# Nanobody substitutions at the surface of a streptococcal esterase

Target, an esterase from Streptococcus: MRKTKKIHLIGDSLFARNEGYDKPAIETFLLKKDPQLIIYNSSVAGDATKDVLNRMSAILSVERCDQVIILIGTNDLALNKQVPLPEFQENLLKIIMSLKEKYPANQITFLSPSPVDEEKQHYRNNRLIENYAKIIMTVSQKEECHFVNLYQLFLEAANQTSLSQLLEGSLDDGLHFGSSGYSLLADMILEQL

Starting nanobody: QVQLVESGGGLVQPGGSLRLSCAASRSIFFLSDMGWYRQAPGKERESVASHTPGDRTDYADSVKGRFTISRDNAKNTVYLQMNSLKPEDTAVYYCTTDNEFTGRQSWGQGTQVTVSS

Predicted complex (target, then binder):
């Protein structure tokens, strides 16, 4: 039996939505795969990097965990409320510097945003996602944090099933995950522990 | 991290066969590169065989034609079928994963293979 681990999830609707479960779907899938995992979730639907920064004191007040997992940027890149790339980069650095007051870099992991179904998405396209993912990668790696290329991972998984199956969340918006997408995300998070 | 558990090692006579198994703890297995390395006493680890998600396999020249790597995604398991074993194949065999999307690499604890009269 593995040792009990604690994780702190920070992000937007991809970490916050219940998708019909009695708790956030990502927590449901994580606990199915590791029932002894302890999860703290500071995610808020709709958040961009500036919103995470505004809540940083509350985030840092959470009990110390073994890993902090950040999934943010999906709202920053959206055309209708876009945070420009230079501001996005600056916000990411501020988030990292704040987290480093509590955690060494090797306990901080950034996930890139995931791909979208462009036939259903009006405010996001995969080129935008790729550009913002590159900024997350560059900043996190320069600061010696871990980086997971969720964008490319979901695209590779889609070659073996389909993007629509991964993104069949209840909103049917070409963005939010269904069960297979959340199962894949949970596996990725557990690999960081 | 993905935990890897090797099994199937043991003592075998020259010319014999063994099948090594490596079970992964997580379902991400199908997107990882999987491989087998071996280390004989006093030598550095060397690659033996590898298997990619796209089903490409590569083998060390010393084992081509004798060893076969395969994977079973439903069981999150990779296999190494070792035929026509020689004393030179005696080593600890390690299973590995390498996930390019996370930069994470995992190694098992190893299983001993001894080829001796």
């Amino acid at each position: 039996m593995r040792k009990t681990k604690k994780i702190h999830l920070i992000g937007d609707s991809l970490f916050a939505r219940n998708e019909g479960y009695d708790k956030p779907a990502i927590e449901t899938f994580l606990l199915k795969k590791d029932p002894q995992l302890i999860i703290y979730n500071s995610s808020v639907a709709g958040d961009a990097t500036k919103d995470v920064l505004n809540r940083m004191s509350a985030i840092l007040s959470v009990e110390r965990c073994d890993q902090v997992i950040i999934l943010i940027g999906t709202n920053d890149l959206a055309l209708n409320k876009q945070v420009p790339l230079p501001e996005f980069q600056e916000n990411l650095l501020k988030i990292i510097m704040s987290l480093k007051e509590k955690y060494p870099a090797n306990q901080i992991t950034f996930l890139s945003p995931s791909p979208v179904d462009e036939e259903k998405q009006h405010y996001r396209n995969n080129r935008l996602i790729e550009n913002y993912a590159k900024i997350i990668m560059t900043v996190s790696q320069k600061e010696e944090c871990h980086f997971v290329n969720l964008y490319q991972l979901f695209l590779e998984a889609a070659n073996q099933t389909s993007l629509s199956q991964l993104l069949e969340g209840s909103l049917d918006d070409g963005l939010h995950f269904g069960s297979s997408g959340y199962s894949l995300l949970a596996d990725m998070i557990l690999e960081q522990l | 991290q993905v935990q890897l558990v090797e099994s199937g090692g043991g003592l075998v006579q020259p010319g014999g066969s063994l099948r090594l198994s490596c079970a992964a703890s997580r379902s991400i297995f199908f997107l990882s590169d999987m491989g087998w390395y071996r280390q004989a006493p006093g030598k550095e680890r060397e690659s033996v065989a590898s298997h990619t998600p796209g089903d490409r396999t590569d083998y060390a020249d010393s084992v081509k034609g004798r060893f076969t790597i395969s994977r079973d995604n439903a069981k999150n398991t990779v296999y190494l079928q070792m035929n026509s074993l020689k004393p030179e194949d005696t080593a600890v065999y390690y299973c590995t994963t390498d996930n390019e999307f996370t930069g994470r690499q995992s190694w098992g604890q190893g299983t001993q293979v001894t080829v001796s009269s």

The target site includes a helical surface bearing hydrophobic Leu153, Leu184 and Met188, acidic Glu156, Asp187 and Glu191, and polar Gln160. Beside it lies a strand running from His146 to Val148.

All structures and binding outcomes here are computational predictions, not experimental measurements. Numbering is sequential along each chain, rather than by an antibody scheme. Substitutions are always in the nanobody, and each mutant is compared with the reference, the best design so far.

## 1. Positions 27 and 28

S27K+I28F, in CDR1, is predicted to be deleterious. Neither the starting design nor this mutant docks reliably in the model, so contacts cannot explain the difference.

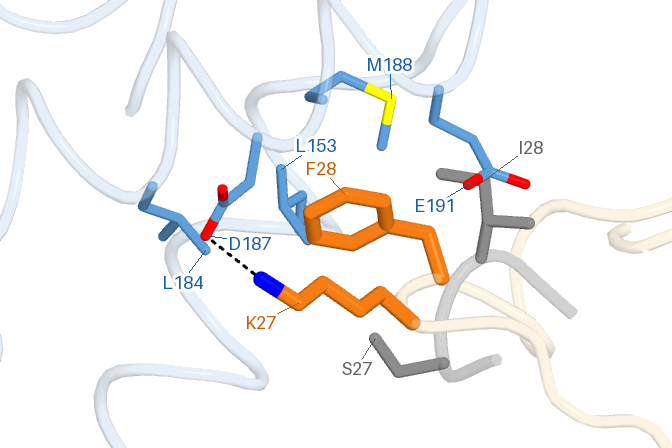
S27K+I28F near target Leu184, Asp187 and Met188, with old side chains in gray, new ones in orange and target residues in blue. Here and below, any dashes link polar atoms that lie close in one sampled model; the text counts only contacts that most of the models share.

## 2. Positions 102 and 104

With T102L+R104I, predicted binding is reduced. Both CDR3 side chains become hydrophobic, but the placement remains uncertain and the starting design stays the reference.

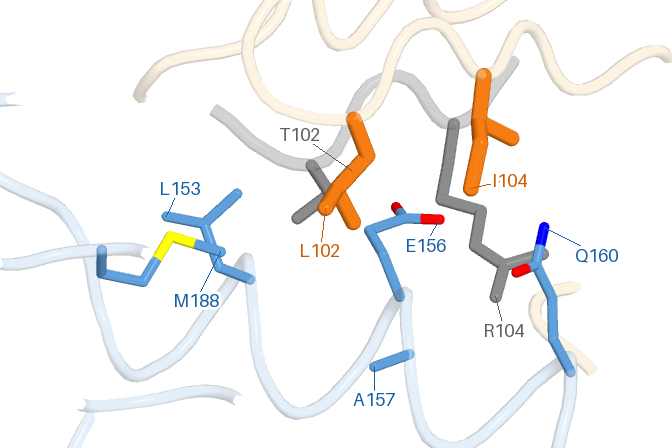
T102L+R104I near target Leu153, Glu156 and Met188, with the old binder overlaid on the new pose.

## 3. Position 102

T102Q is expected to give a weaker binder. Glutamine is longer than threonine and lacks its β-branch, but without a dependable pose neither feature can be blamed.

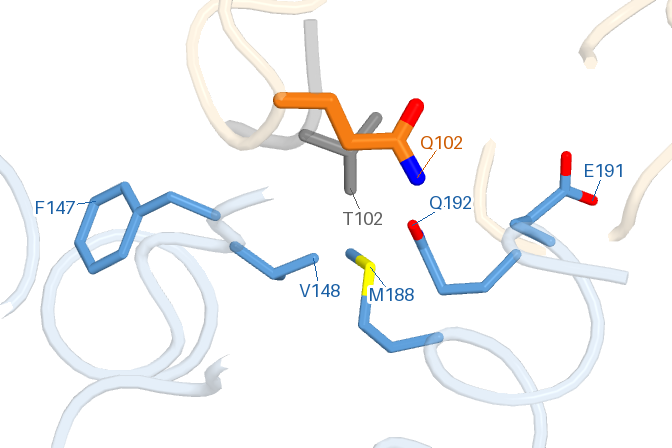
T102Q with target Phe147, Val148 and Gln192.

## 4. Positions 26 and 28

Predicted affinity decreases with R26Y+I28L. The pair removes a positive charge from CDR1 and reshapes an aliphatic side chain, and the binding mode remains unresolved.

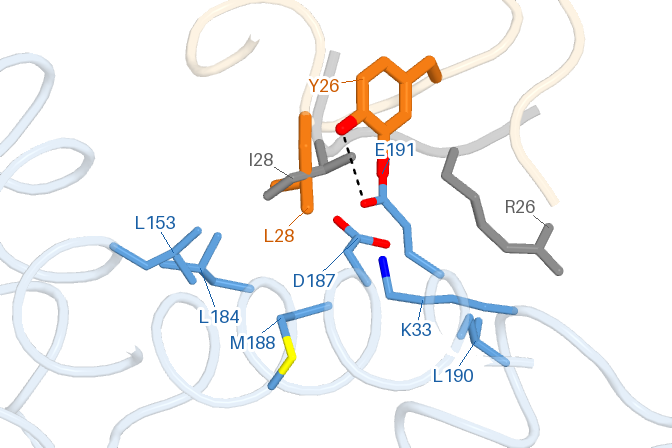
R26Y+I28L with target Asp187, Leu190 and Glu191.

## 5. Positions 31, 53 and 54

L31F+P53H+G54R is predicted to be beneficial and becomes the reference. A defined pose now emerges, with CDR1 Phe31 resting against target Leu153, Glu156, Ala157 and Leu184. In CDR2, His53 packs against and hydrogen-bonds to target Glu156, while Arg54 forms a salt bridge with it.

The aromatic ring plausibly covers the hydrophobic patch more fully than leucine, and the CDR2 side chains offer donors that proline and glycine lack. Their individual contributions are not separated.

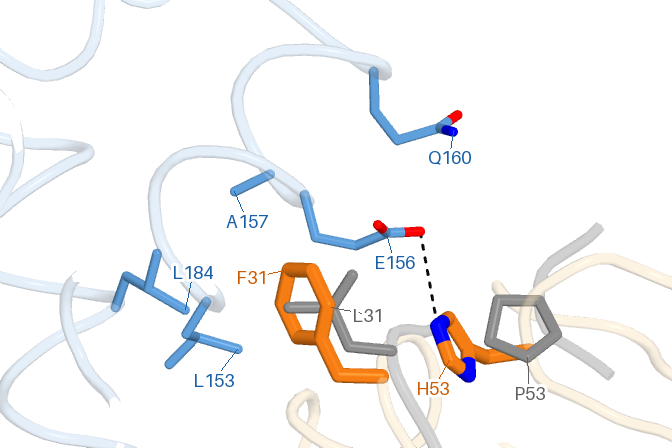
L31F and P53H with target Leu153, Glu156, Ala157 and Leu184.

## 6. Position 26

R26E sharply reduces predicted binding. In the reference, CDR1 Arg26 lies against target Leu190, whereas the mutant has no reliable pose. Glutamate may be repelled by nearby target Asp187 and Glu191, and its shorter chain offers less packing surface.

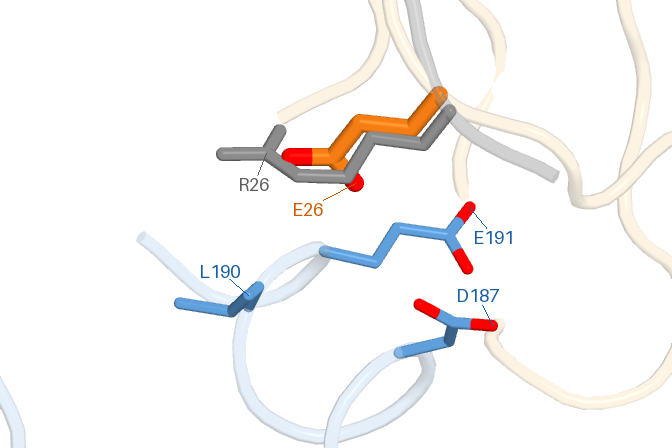
R26E, overlaid on the reference pose, with target Asp187, Leu190 and Glu191.

## 7. Positions 27, 28 and 99

The modelled interface deteriorates greatly with S27G+I28M+N99I. In the reference, Ser27 hydrogen-bonds to target Asp187, Ile28 contacts Asp187, Met188 and Glu191, and CDR3 Asn99 hydrogen-bonds to Glu191. The mutant no longer docks convincingly. Glycine and isoleucine lack side-chain donors, which may leave these carboxylates poorly matched, though no single substitution is isolated.

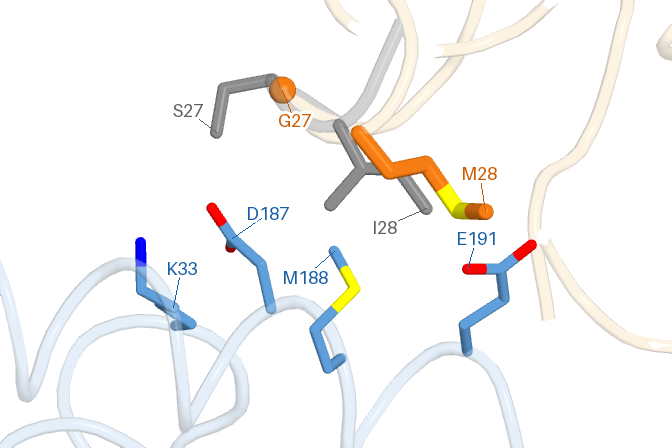
S27G and I28M, overlaid on the reference pose, with target Asp187, Met188 and Glu191.

## 8. Positions 30 and 53

F30Q+H53L is expected to be a much weaker binder. The reference packs Phe30 against target Gln160 and hydrogen-bonds His53 to Glu156, while the mutant cannot be placed with confidence. Leucine is a poor partner for a carboxylate, but the change at position 30 may also contribute.

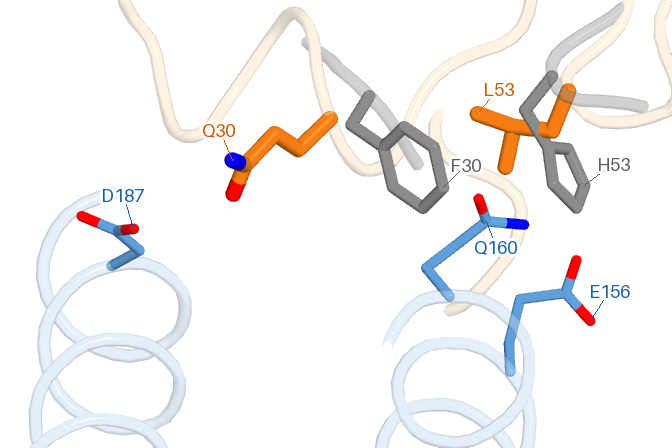
F30Q+H53L, overlaid on the reference pose, with target Glu156 and Gln160.

## 9. Positions 26, 27 and 30

R26D+S27I+F30W is predicted to be strongly deleterious. The defined pose is lost, including the contacts of these positions with target Leu190, Asp187 and Gln160, respectively. An acid at position 26 may suffice to explain this, given R26E, although the missing serine hydroxyl and the bulky tryptophan could also matter.

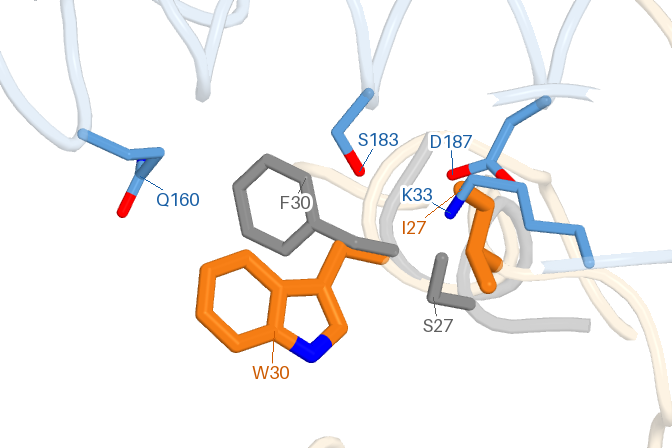
S27I and F30W, overlaid on the reference pose, with target Asp187 and Gln160.

## 10. Position 32

Predicted affinity increases with S32H, which is carried forward. CDR1 Ser32 has no persistent target contact, whereas His32 hydrogen-bonds to target Glu191, probably because it reaches farther.

Neighboring contacts shift too. Nanobody Phe29, Phe30 and Phe31 gain packing against target Asp187, Glu156 and Met188, respectively. Meanwhile, Ser27 loses its bond to Asp187, and Ile28 leaves Met188 and Glu191.

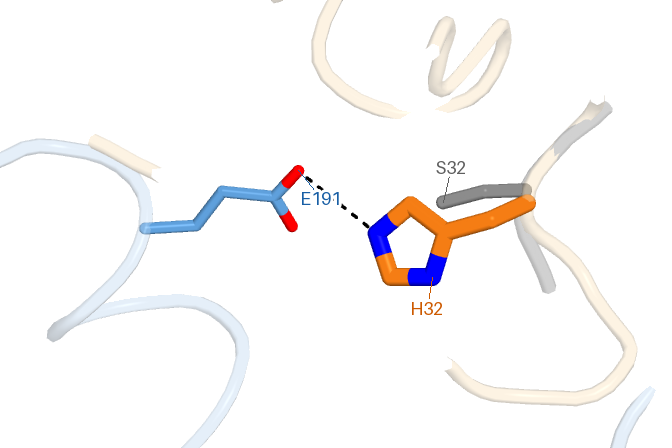
S32H with target Glu191.

## 11. Positions 30, 101 and 104

With F30M+F101I+R104K, predicted binding falls steeply and the pose becomes uncertain. In the reference, Phe30 covers target Glu156, Ala157 and Gln160. CDR3 Phe101 packs against target Gln152, Leu153 and Glu156 and makes a backbone-to-backbone hydrogen bond with Asn149, while Arg104 hydrogen-bonds to His146 and Gln192.

Isoleucine may not reproduce the broad face of Phe101, nor lysine the branched donor group of Arg104, but these effects cannot be disentangled.

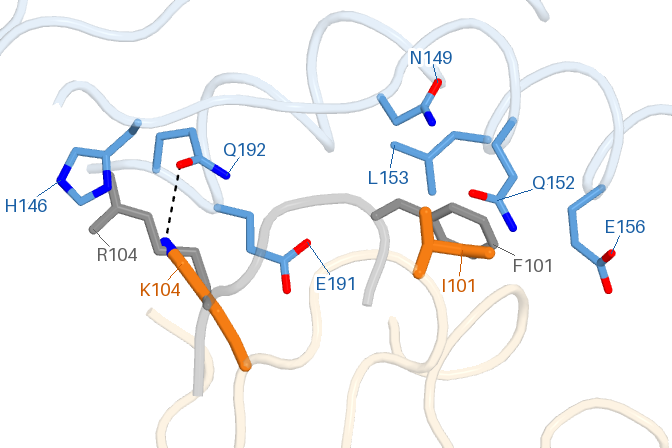
F101I and R104K with target His146, Asn149, Leu153 and Gln192.

## 12. Positions 30 and 103

The modelled interface improves with F30R+G103F, making this mutant the reference. Arg30 trades the packing of Phe30 for a hydrogen bond to target Gln160. In CDR3, Gly103 has no stable contact, whereas Phe103 meets target Met137 and Phe147, plausibly burying more hydrophobic surface. Either substitution could be responsible.

Elsewhere, nanobody Gln1 and Val2 engage target Glu191 and Ile28 packs against Asp187, while the Phe29–Asp187 and Phe31–Met188 contacts disappear.

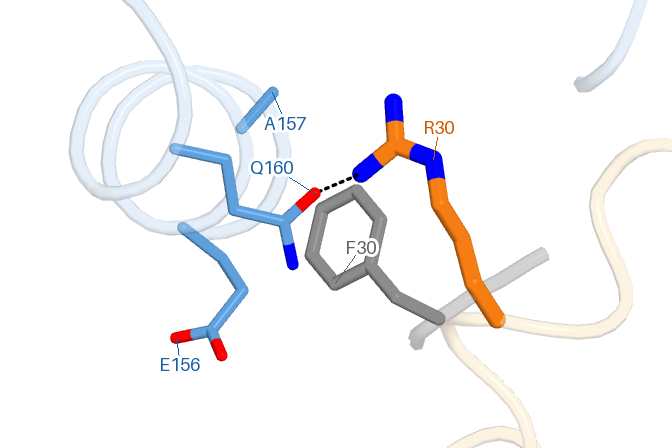
F30R with target Glu156, Ala157 and Gln160.

## 13. Positions 29 and 98

F29I+D98Y is expected to be a stronger binder and is retained. Neither CDR1 position 29 nor CDR3 position 98 consistently touches the target, before or after, so direct contacts do not explain the gain. Nanobody Ser27 acquires a hydrogen bond to target Glu191 and Ile28 loses contact with Met188, suggesting an indirect effect on loop shape.

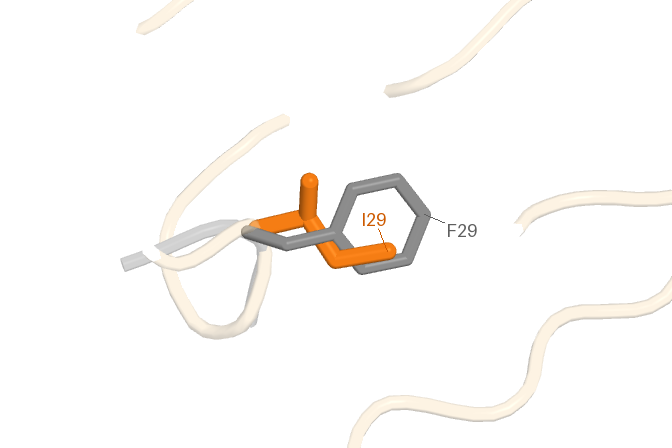
F29I, with no target residue close enough to be drawn.

## 14. Position 52

T52S is predicted to be neutral and is not adopted. Neither side chain at this CDR2 position maintains a target contact, consistent with a dispensable methyl group.

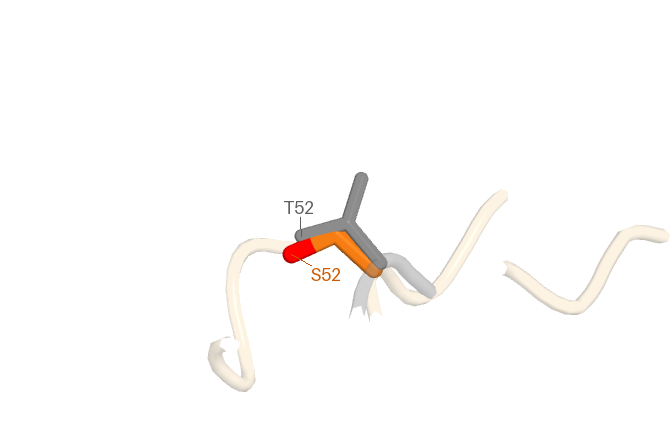
T52S, with no target residue within drawing range.

## 15. Positions 58 and 102

Predicted binding is essentially unchanged by D58N+T102S, so the reference stands. CDR2 position 58 makes no lasting target contact in either form. Thr102 packs against target Val148, whereas the smaller Ser102 only grazes Phe147, Val148, Glu191 and Gln192. The bond from nanobody Ser27 to Glu191 also disappears, suggesting that neither interaction is critical.

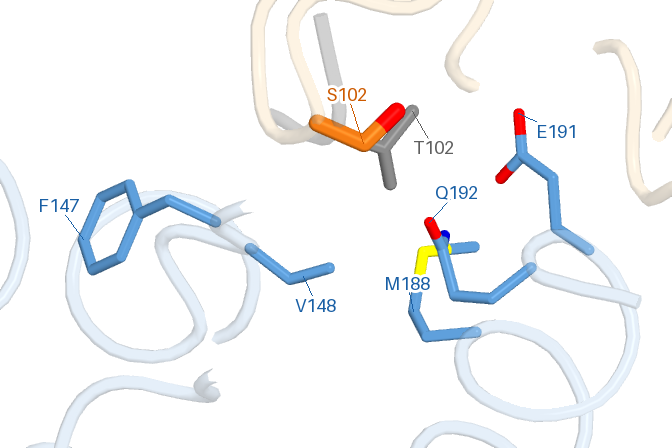
T102S with target Phe147, Val148, Glu191 and Gln192.

## Overall best design

Mutant 13 is the best design, with far better predicted binding than the start and a moderately confident interface. It carries F29I+F30R+L31F+S32H+P53H+G54R+D98Y+G103F.

Final nanobody: QVQLVESGGGLVQPGGSLRLSCAASRSIIRFHDMGWYRQAPGKERESVASHTHRDRTDYADSVKGRFTISRDNAKNTVYLQMNSLKPEDTAVYYCTTYNEFTFRQSWGQGTQVTVSS

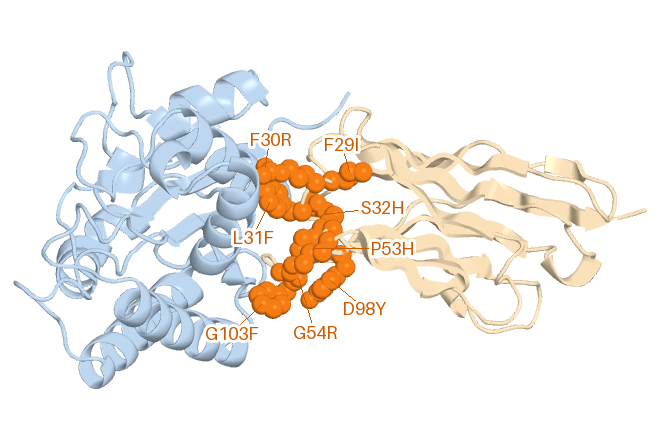
The final complex, with the target in pale blue, the nanobody in pale orange and substituted side chains as orange spheres.

## What the target asks of a binder

The predictions favor aromatic packing surrounded by hydrogen-bond donors. Nanobody Phe31 covers target Leu153 and Leu184, Phe101 also rests on Leu153, and Phe103 meets Phe147. Target Glu191 is served by nanobody Ser27, Asn99 and His32, the last being the only substitution predicted to help in isolation. Nanobody His53 and Arg54 engage target Glu156, while Arg30 and Arg104 hydrogen-bond to Gln160 and Gln192, respectively.

The predictions disfavor an acid at nanobody position 26, even though Arg26 ends up near the like charge of target Arg2. On evidence from combined substitutions, they also argue against nonpolar replacements for the donors at positions 27, 53 and 99, and against altering Phe101 and Arg104. Conservative changes at positions 52, 58 and 102 appear tolerated but bring no predicted gain.